Researcher: A proline on a helix sits at the centre of this site on Prunus protein farnesyltransferase/geranylgeranyltransferase type-1 subunit alpha. The target sequence is: MDSDEEQEWVPFKNRPEWSDVVPVEQDDGPNPVVPIAYKEEFTETMNYFRALYRADERSPRALQLTTEAIKLNSGNYTVWHFRRLILKTLSADLQNELDFTEDIAKANSKNYQL

The starting antibody Fv is: VH: QVQLQESGPGLVKPSETLSLTCTVSGGSLSSGVDGLGWIRQPPGKGLEWIGSILISVLKIYNPSLKSRVTISVDTSKNQFSLKMNSMTAADTAVYYCARLKLIRYRTRPARSSPYWGYWGQGTLVTVSS VL: QSALTQPPSVSGAPGQRVAISCTGSSANIGDGSLFHWYQQLPRTAPKLLIYGSSKRASGVPDRFSGSQSGTSASLVITGLQPEDEADYFCQSQEGGSLILVFGTGTKVTVL

Predicted starting complex, target first:
Amino acid sequence: MDSDEEQEWVPFKNRPEWSDVVPVEQDDGPNPVVPIAYKEEFTETMNYFRALYRADERSPRALQLTTEAIKLNSGNYTVWHFRRLILKTLSADLQNELDFTEDIAKANSKNYQL
Amino acid sequence: QVQLQESGPGLVKPSETLSLTCTVSGGSLSSGVDGLGWIRQPPGKGLEWIGSILISVLKIYNPSLKSRVTISVDTSKNQFSLKMNSMTAADTAVYYCARLKLIRYRTRPARSSPYWGYWGQGTLVTVSS
Amino acid sequence: QSALTQPPSVSGAPGQRVAISCTGSSANIGDGSLFHWYQQLPRTAPKLLIYGSSKRASGVPDRFSGSQSGTSASLVITGLQPEDEADYFCQSQEGGSLILVFGTGTKVTVL
């Protein structure tokens, strides 16, 4: 992802292709404060992930959402699991998973250097 | 207005590899939701989907062709390509590139349905000795 | 090979109604899949006619309509005109996947 040409992350609520999704916030407890620079983006991304995961929507936009969620936190097993289900359901080529893994390796290298 | 232009050789020898390029104008290849794909039509016959790219890195191929097809995109040139190995006379066809669009429909679970919004003019590829 | 069966040809006189079936099965198309239709005039590329089973593409006259029942779809042309003489293809997908399937094609002849 070339961040220089995309000045800001666009919230999902402002993306017309997501207007039919009702985001699902974290459970009954208070939302934890995440002390990372991207906590607003992470919270909204996970609210939308929970909505699609609960609905079991295995769609191209759901795949894109898992990509964004993994870039923010590549250690979330549930997001990886759902991504694999989506790829299987969509009959995606195996090269897609190889390409994505390379992209995550690049993104993780950049994050460690911050 | 989106326009698509196929280019490549019109004649391929048996067992060799077909390489086709589709140049896109009047739109961007960097969109994450829409896609591109290849469809072929043998002379006098119906349409056969070859493969698609969605969100620039998601590829899906026709299972009957998957072992010999590679589709790729070069966003810097607004170009989309097809390679098909081990060509035979049965692969003689008009090859179209096309712009893929998605319509979402509500099922449980919800799904997306791809359709072909814009088509190139097509290029005839003949496989002959 | 296509998993969607269409009649090879249908015909009608100008002004008449013709219908084109596109028959799938739950074994290949899956329930809830949508259908799309393309018109191919002689020696031209196909052109989108109907998408989402019933939505007309831009510029398509309202004499063209589409409908769906289960894993099958129908395209209806009312007020048939000479320029409607073409090949018509339906298209859907296997189950919930992005594996696409075209129908076998129907030639419409205007008598």
């Amino acid at each position: 992802m070339d961040s220089d040409e995309e000045q800001e992350w666009v919230p999902f609520k402002n993306r017309p292709e997501w207007s039919d999704v009702v985001p699902v916030e974290q459970d009954d407890g208070p939302n934890p404060v995440v002390p990372i620079a991207y906590k607003e983006e992470f919270t909204e991304t996970m609210n939308y992930f929970r909505a699609l995961y609960r609905a079991d929507e295995r769609s191209p936009r759901a795949l894109q959402l898992t990509t964004e969620a993994i870039k923010l936190n590549s250690g979330n097993y549930t997001v990886w699991h759902f991504r694999r289900l989506i790829l299987k359901t969509l009959s995606a080529d195996l090269q897609n998973e190889l390409d994505f893994t390379e992209d995550i390796a690049k993104a993780n290298s950049k994050n460690y250097q911050l | 207005q989106v326009q698509l232009q196929e280019s490549g050789p019109g004649l391929v020898k048996p067992s060799e590899t077909l390489s086709l390029t589709c140049t896109v104008s009047g739109g961007s290849l960097s969109s994450g939701v829409d896609g591109l794909g290849w469809i072929r039509q043998p002379p006098g016959k119906g349409l056969e989907w070859i493969g698609s790219i969605l969100i620039s890195v998601l590829k899906i191929y026709n299972p009957s062709l998957k072992s010999r097809v590679t589709i790729s995109v070069d966003t810097s040139k607004n170009q989309f390509s097809l390679k098909m190995n081990s060509m035979t006379a049965a692969d003689t066809a008009v090859y179209y590139c096309a712009r893929l669009k998605l319509i979402r429909y509500r099922t449980r679970p919800a799904r997306s349905s791809p359709y072909w919004g814009y088509w190139g003019q097509g290029t005839l590829v003949t496989v002959s000795s | 090979q296509s998993a969607l069966t269409q009649p090879p040809s249908v015909s009608g006189a100008p002004g008449q109604r013709v219908a084109i079936s596109c028959t799938g099965s739950s074994a290949n198309i899956g329930d809830g899949s949508l259908f799309h239709w393309y018109q191919q005039l002689p020696r031209t590329a196909p052109k989108l006619l109907i998408y989402g089973s019933s939505k007309r593409a831009s510029g398509v006259p309202d004499r063209f309509s589409g409908s769906q029942s289960g894993t099958s779809a129908s395209l209806v042309i009312t007020g048939l005109q000479p320029e409607d003489e073409a090949d018509y293809f339906c298209q859907s997908q296997e189950g919930g996947s992005l594996i696409l399937v075209f129908g076998t094609g129907t030639k419409v002849t205007v008598l």

Numbering is sequential along each chain. HC and LC mark the binder's heavy and light chains, and unprefixed residues are the target's. How do they meet?

Modeller: All structures and effects here are computed by a model that predicts and rates the interface, and none is measured. That proline, Pro60, touches HC Leu102, HC Ser112 and LC Leu98. HC Leu58 rests against Leu63 and Ala92, and HC Arg104 forms a salt bridge with Asp20. Backbone hydrogen bonds join HC Lys59 to Asp93 and LC Leu98 to Leu90.

Researcher: What happens with HC I55D, HC V57S and LC S97T?

Modeller: The variant ranks far lower than the start, our reference. Originally HC Ile55 grazes Pro60 and Gln64, HC Val57 grazes Asn96, and LC Ser97 lies against Leu90. Aspartate may be costly to shield from water there, but no reliable pose emerges to test that inference.

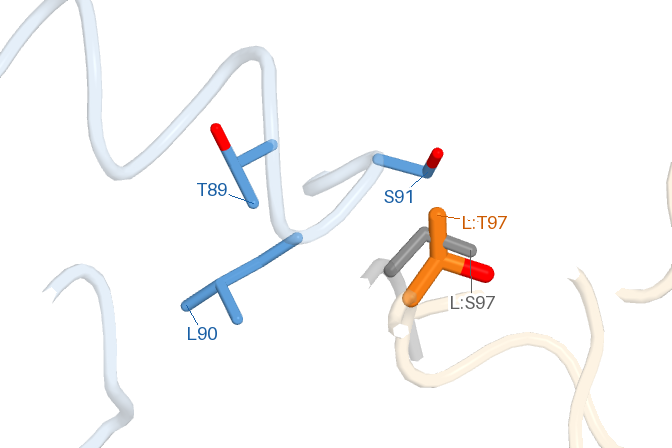
LC S97T is shown with the old side chain gray, the new one orange, and target Thr89, Leu90 and Ser91 blue. The close-ups each come from a single predicted structure, whose polar contacts are dashed; a bond that most other predictions lack is treated as absent in the text.

Researcher: And HC S56E?

Modeller: The modelled interface improves, making this the reference. Neither side chain holds a steady target contact. Nearby HC Leu58 gains packing against Pro60, so the effect may be indirect, through the shape of CDR-H2.

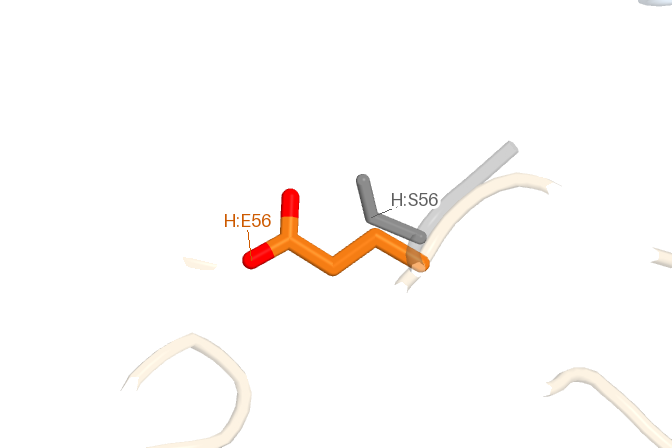
HC S56E has no target residue close enough to draw.

Researcher: What about HC I55K, HC L102K and LC G96F?

Modeller: It comes out far behind in the prediction. In the reference, HC Ile55 meets Gln64, HC Leu102 meets Pro60, and LC Gly96 skims Thr89 and Leu90. The variant cannot be placed confidently. Lysines may suit the nonpolar proline surface poorly, though the phenylalanine's bulk could also matter.

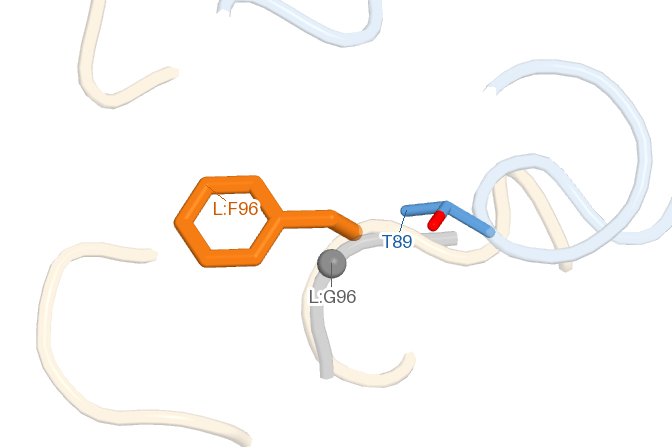
LC G96F appears near target Thr89, with the variant laid onto the earlier pose.

Researcher: How do HC I55P, HC V57I and HC L58F fare?

Modeller: They underperform badly in silico. This CDR-H2 stretch normally touches Gln64, hydrogen-bonds to Asn96 and fits HC Leu58 among Pro60, Leu63 and Ala92. Proline might distort the loop, or phenylalanine overfill that space, but there is no dependable structure to say which.

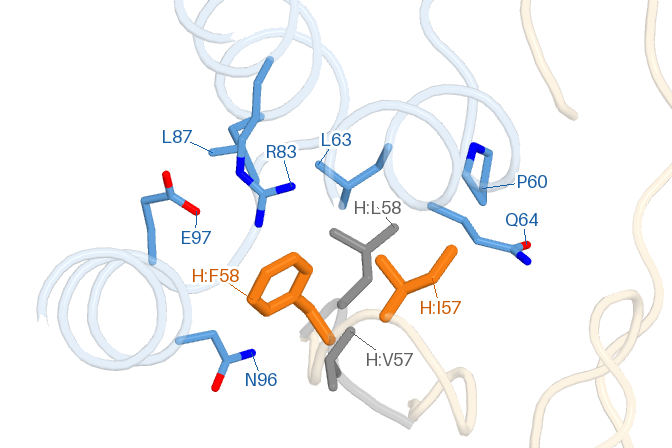
HC L58F and HC V57I are shown with target residues including Pro60, Leu63, Gln64 and Asn96.

Researcher: What about HC I55V, HC A110S and LC G32S?

Modeller: The modelled interaction gets much weaker. HC Val55 touches Pro60 as well as Gln64, HC Ser110 gains a hydrogen bond to the Arg58 backbone, and LC position 32 still has no steady contact. However, the pose shifts: HC Leu58 leaves Pro60, and HC Lys59 loses its backbone pairing with Asp93. The new contacts apparently fail to compensate.

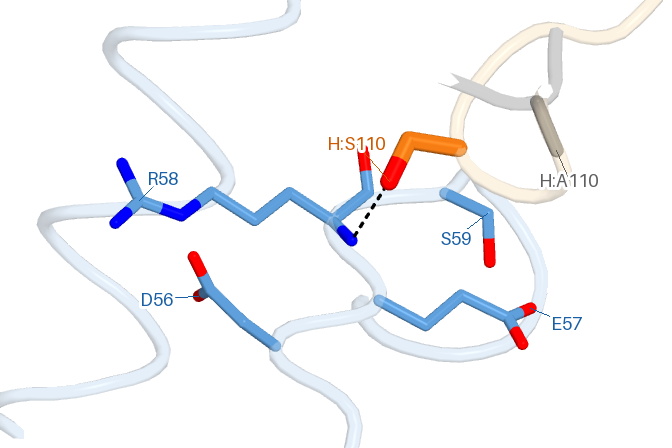
HC A110S appears with target Asp56, Glu57, Arg58 and Ser59, the old binder laid onto the new pose.

Researcher: And HC V57T alone?

Modeller: It ranks about level, so the reference stays. Both residues hydrogen-bond to Asn96 through their backbone, which probably explains the tolerance.

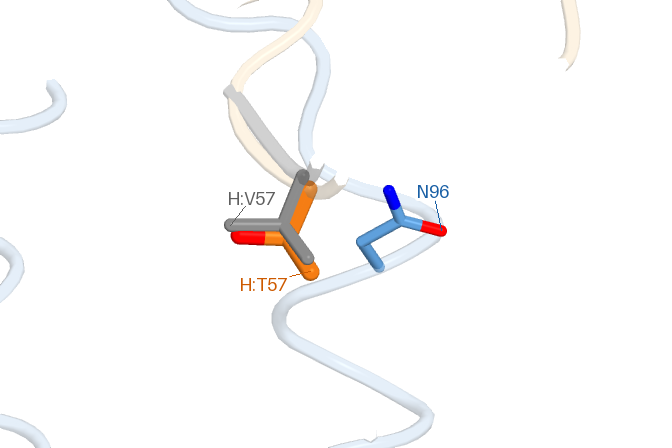
HC V57T is shown beside target Asn96.

Researcher: What do HC L36W, HC R108K and LC G96K do?

Modeller: This variant ranks higher and becomes the reference. Neither HC position contacts the target steadily before or after, and LC Lys96 only brushes Thr89 and Leu90, as glycine does. The contacts leave the gain unexplained.

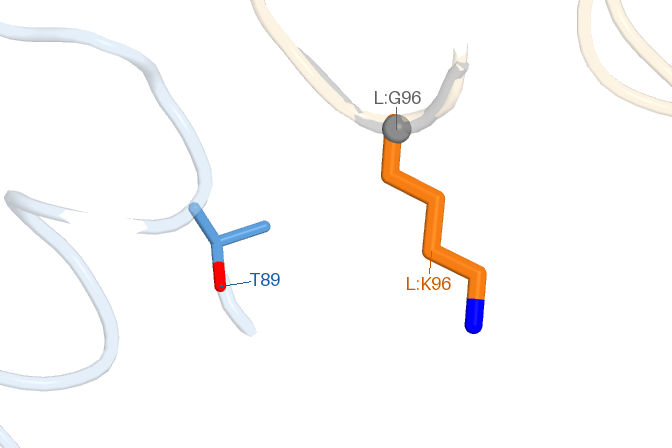
LC G96K is shown near target Thr89.

Researcher: How about HC L102F, HC R104I and LC L98F?

Modeller: The modelled interface deteriorates sharply, with no trustworthy pose. The original leucines lie against Pro60 and Leu90, while HC Arg104 pairs with Asp20 and hydrogen-bonds to the Glu17 backbone. Isoleucine removes a like charge near Arg61 but can make neither polar bond. That loss is a plausible cause, as is crowding by the rings.

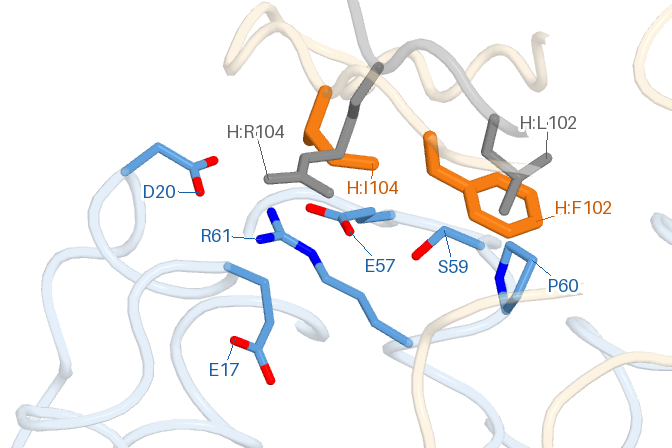
HC R104I and HC L102F appear with target residues including Glu17, Asp20, Pro60 and Arg61.

Researcher: And HC L102F with LC K96T and LC S97V?

Modeller: This also ranks far lower. The replaced residues sit by Pro60, Thr89 and Leu90, and the variant's placement is uncertain. Every variant altering HC Leu102 so far loses heavily, suggesting that leucine fits well beside Pro60, though none isolates it.

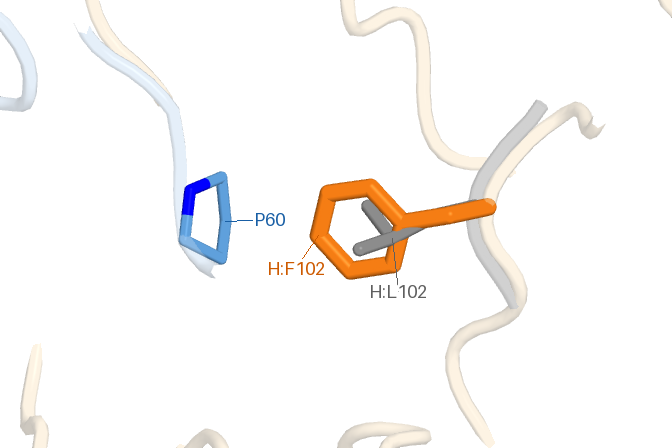
HC L102F appears beside target Pro60, with the variant laid onto the earlier pose.

Researcher: What does HC S31N do?

Modeller: The prediction hardly moves, and the mutation is not kept. Neither residue engages the target steadily. HC Arg104 loses its hydrogen bond to Glu17, hinting that this bond is dispensable.

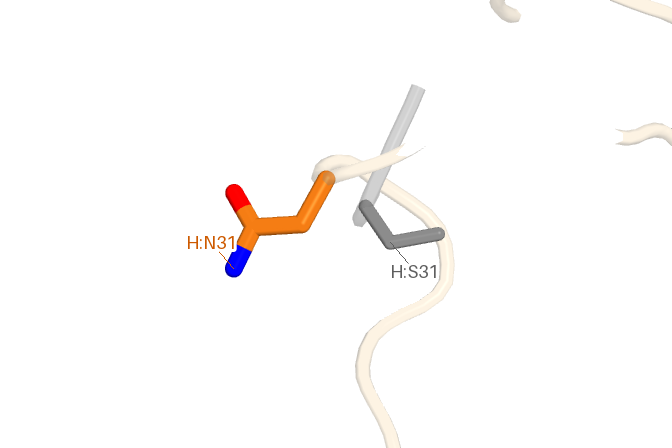
HC S31N is shown without any target residue in drawing range.

Researcher: And HC V33D?

Modeller: It performs about the same in silico, leaving the reference unchanged. Valine has no lasting contact, and aspartate brings a like charge near Glu17 at little apparent cost.

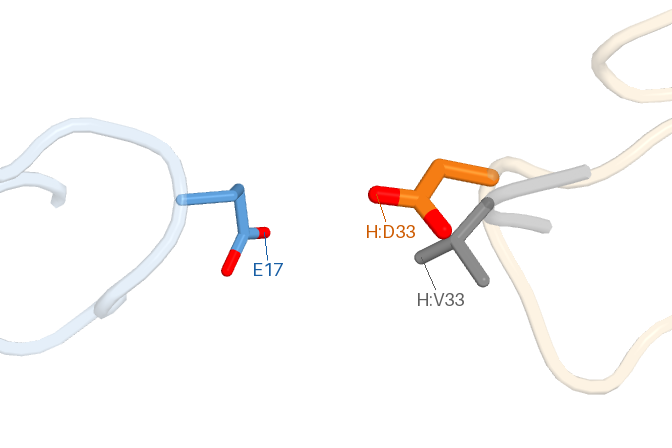
HC V33D is shown near target Glu17.

Researcher: What about HC G32K, HC Y61K and LC L98Y?

Modeller: The variant falls far behind in the prediction. HC Lys32 still only grazes Gln64, HC Lys61 adds a salt bridge to Asp93, and LC Tyr98 keeps the Leu90 contacts while reaching Pro60. HC Ala110 loses its packing against Glu57, but that hardly explains so large a drop. An added salt bridge does not guarantee a better design.

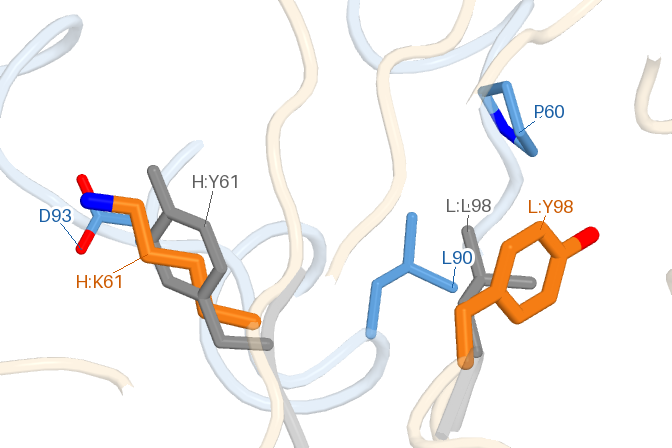
LC L98Y and HC Y61K appear with target Pro60, Leu90 and Asp93.

Researcher: How do HC I55H, HC V57L and HC K59L compare?

Modeller: They come out roughly even and are not carried forward. Histidine touches Gln64 more lightly than isoleucine, while HC Leu59 adds packing against Asn96. The bonds to Asn96 and Asp93 survive, presumably because they use the binder's backbone.

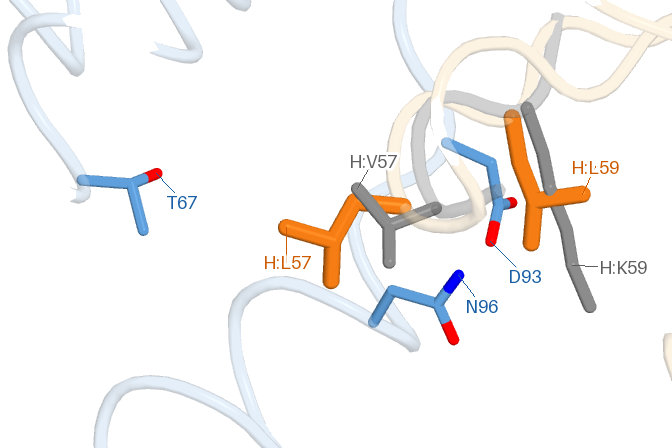
HC K59L and HC V57L appear with target Thr67, Asp93 and Asn96.

Researcher: And HC I55L by itself?

Modeller: The modelled interaction is essentially unchanged, so isoleucine stays. Packing moves from Gln64 to Pro60, seemingly an even trade between nonpolar side chains of equal size.

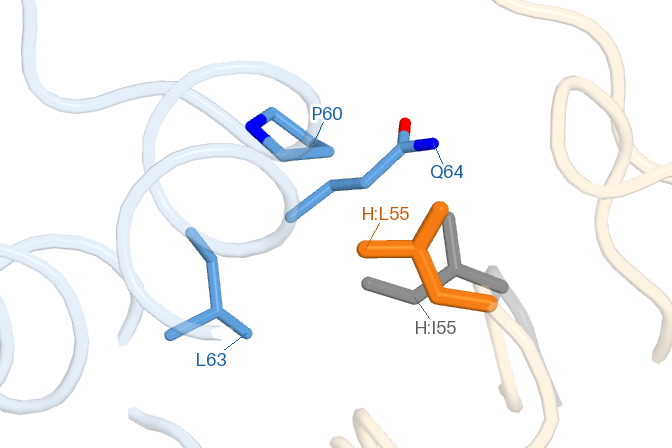
HC I55L is shown with target Pro60, Leu63 and Gln64.

Researcher: What does HC V57T do on the current reference?

Modeller: Again it ranks about the same and is left out. The backbone bond to Asn96 persists, and the hydroxyl adds no target contact.

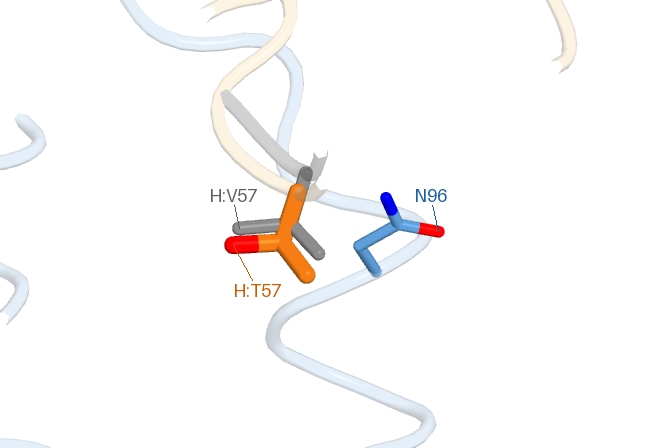
HC V57T appears next to target Asn96.

Researcher: What about HC V33D, HC S112Y and LC E94I?

Modeller: This variant outperforms the reference in silico and replaces it. HC Ser112 only skims Ser59 and Pro60, whereas the longer tyrosine rests on Ser59 and hydrogen-bonds to Arg61. The other two positions lack steady contacts before and after. HC Pro109 gains Ala55, while HC Leu102 loses its Pro60 packing and HC Arg104 its Glu17 bond. HC V33D alone is neutral, but the contributions within this combination cannot be separated.

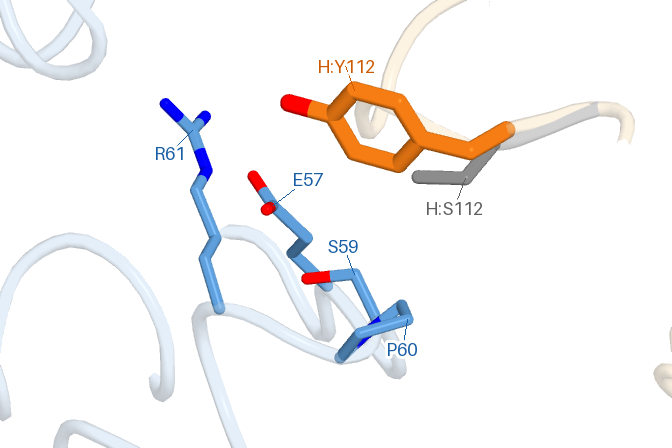
HC S112Y is shown with target Glu57, Ser59, Pro60 and Arg61.

Researcher: Which design is best overall?

Modeller: That one, which ranks far higher than the start and has a confidently predicted interface. It carries HC V33D, L36W, S56E, R108K and S112Y, plus LC E94I and G96K: VH: QVQLQESGPGLVKPSETLSLTCTVSGGSLSSGDDGWGWIRQPPGKGLEWIGSILIEVLKIYNPSLKSRVTISVDTSKNQFSLKMNSMTAADTAVYYCARLKLIRYRTKPARYSPYWGYWGQGTLVTVSS VL: QSALTQPPSVSGAPGQRVAISCTGSSANIGDGSLFHWYQQLPRTAPKLLIYGSSKRASGVPDRFSGSQSGTSASLVITGLQPEDEADYFCQSQIGKSLILVFGTGTKVTVL

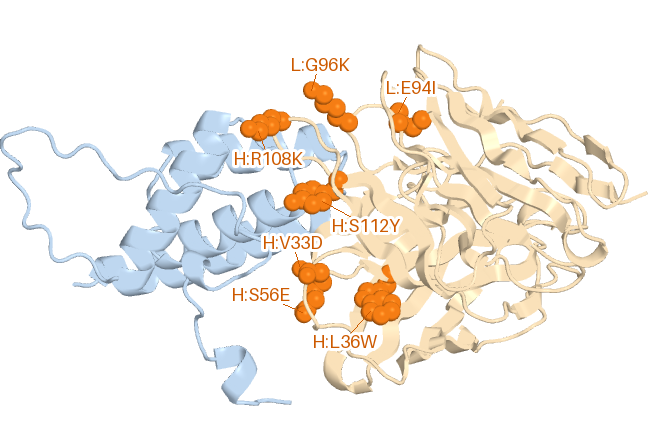
The final complex shows the target in pale blue and the binder in pale orange, with side chains that differ from the start as orange spheres.

Researcher: So what does this target want from a binder?

Modeller: The predictions favor nonpolar packing framed by polar bonds. HC Leu58 covers Pro60, Leu63 and Ala92, HC Tyr61 lies against Asp93, and LC Leu98 and LC Ile99 meet Leu90 and Ser91. Backbone bonds come from HC positions 57 and 59, which tolerate some side-chain variety, and from LC Leu98. In CDR-H3, the favored design has HC Arg104 for Asp20, HC Pro109 against Ala55 through Glu57, and HC Tyr112 reaching Arg61.

HC position 55 accepts isoleucine or leucine, and histidine in one combination. The predictions disfavor variants with charge, proline or valine there, lysine or phenylalanine at HC position 102, isoleucine at HC position 104, or aromatic rings replacing HC Leu58 or LC Leu98. Those warnings all come from combined mutations, so each individual substitution remains only a suspect.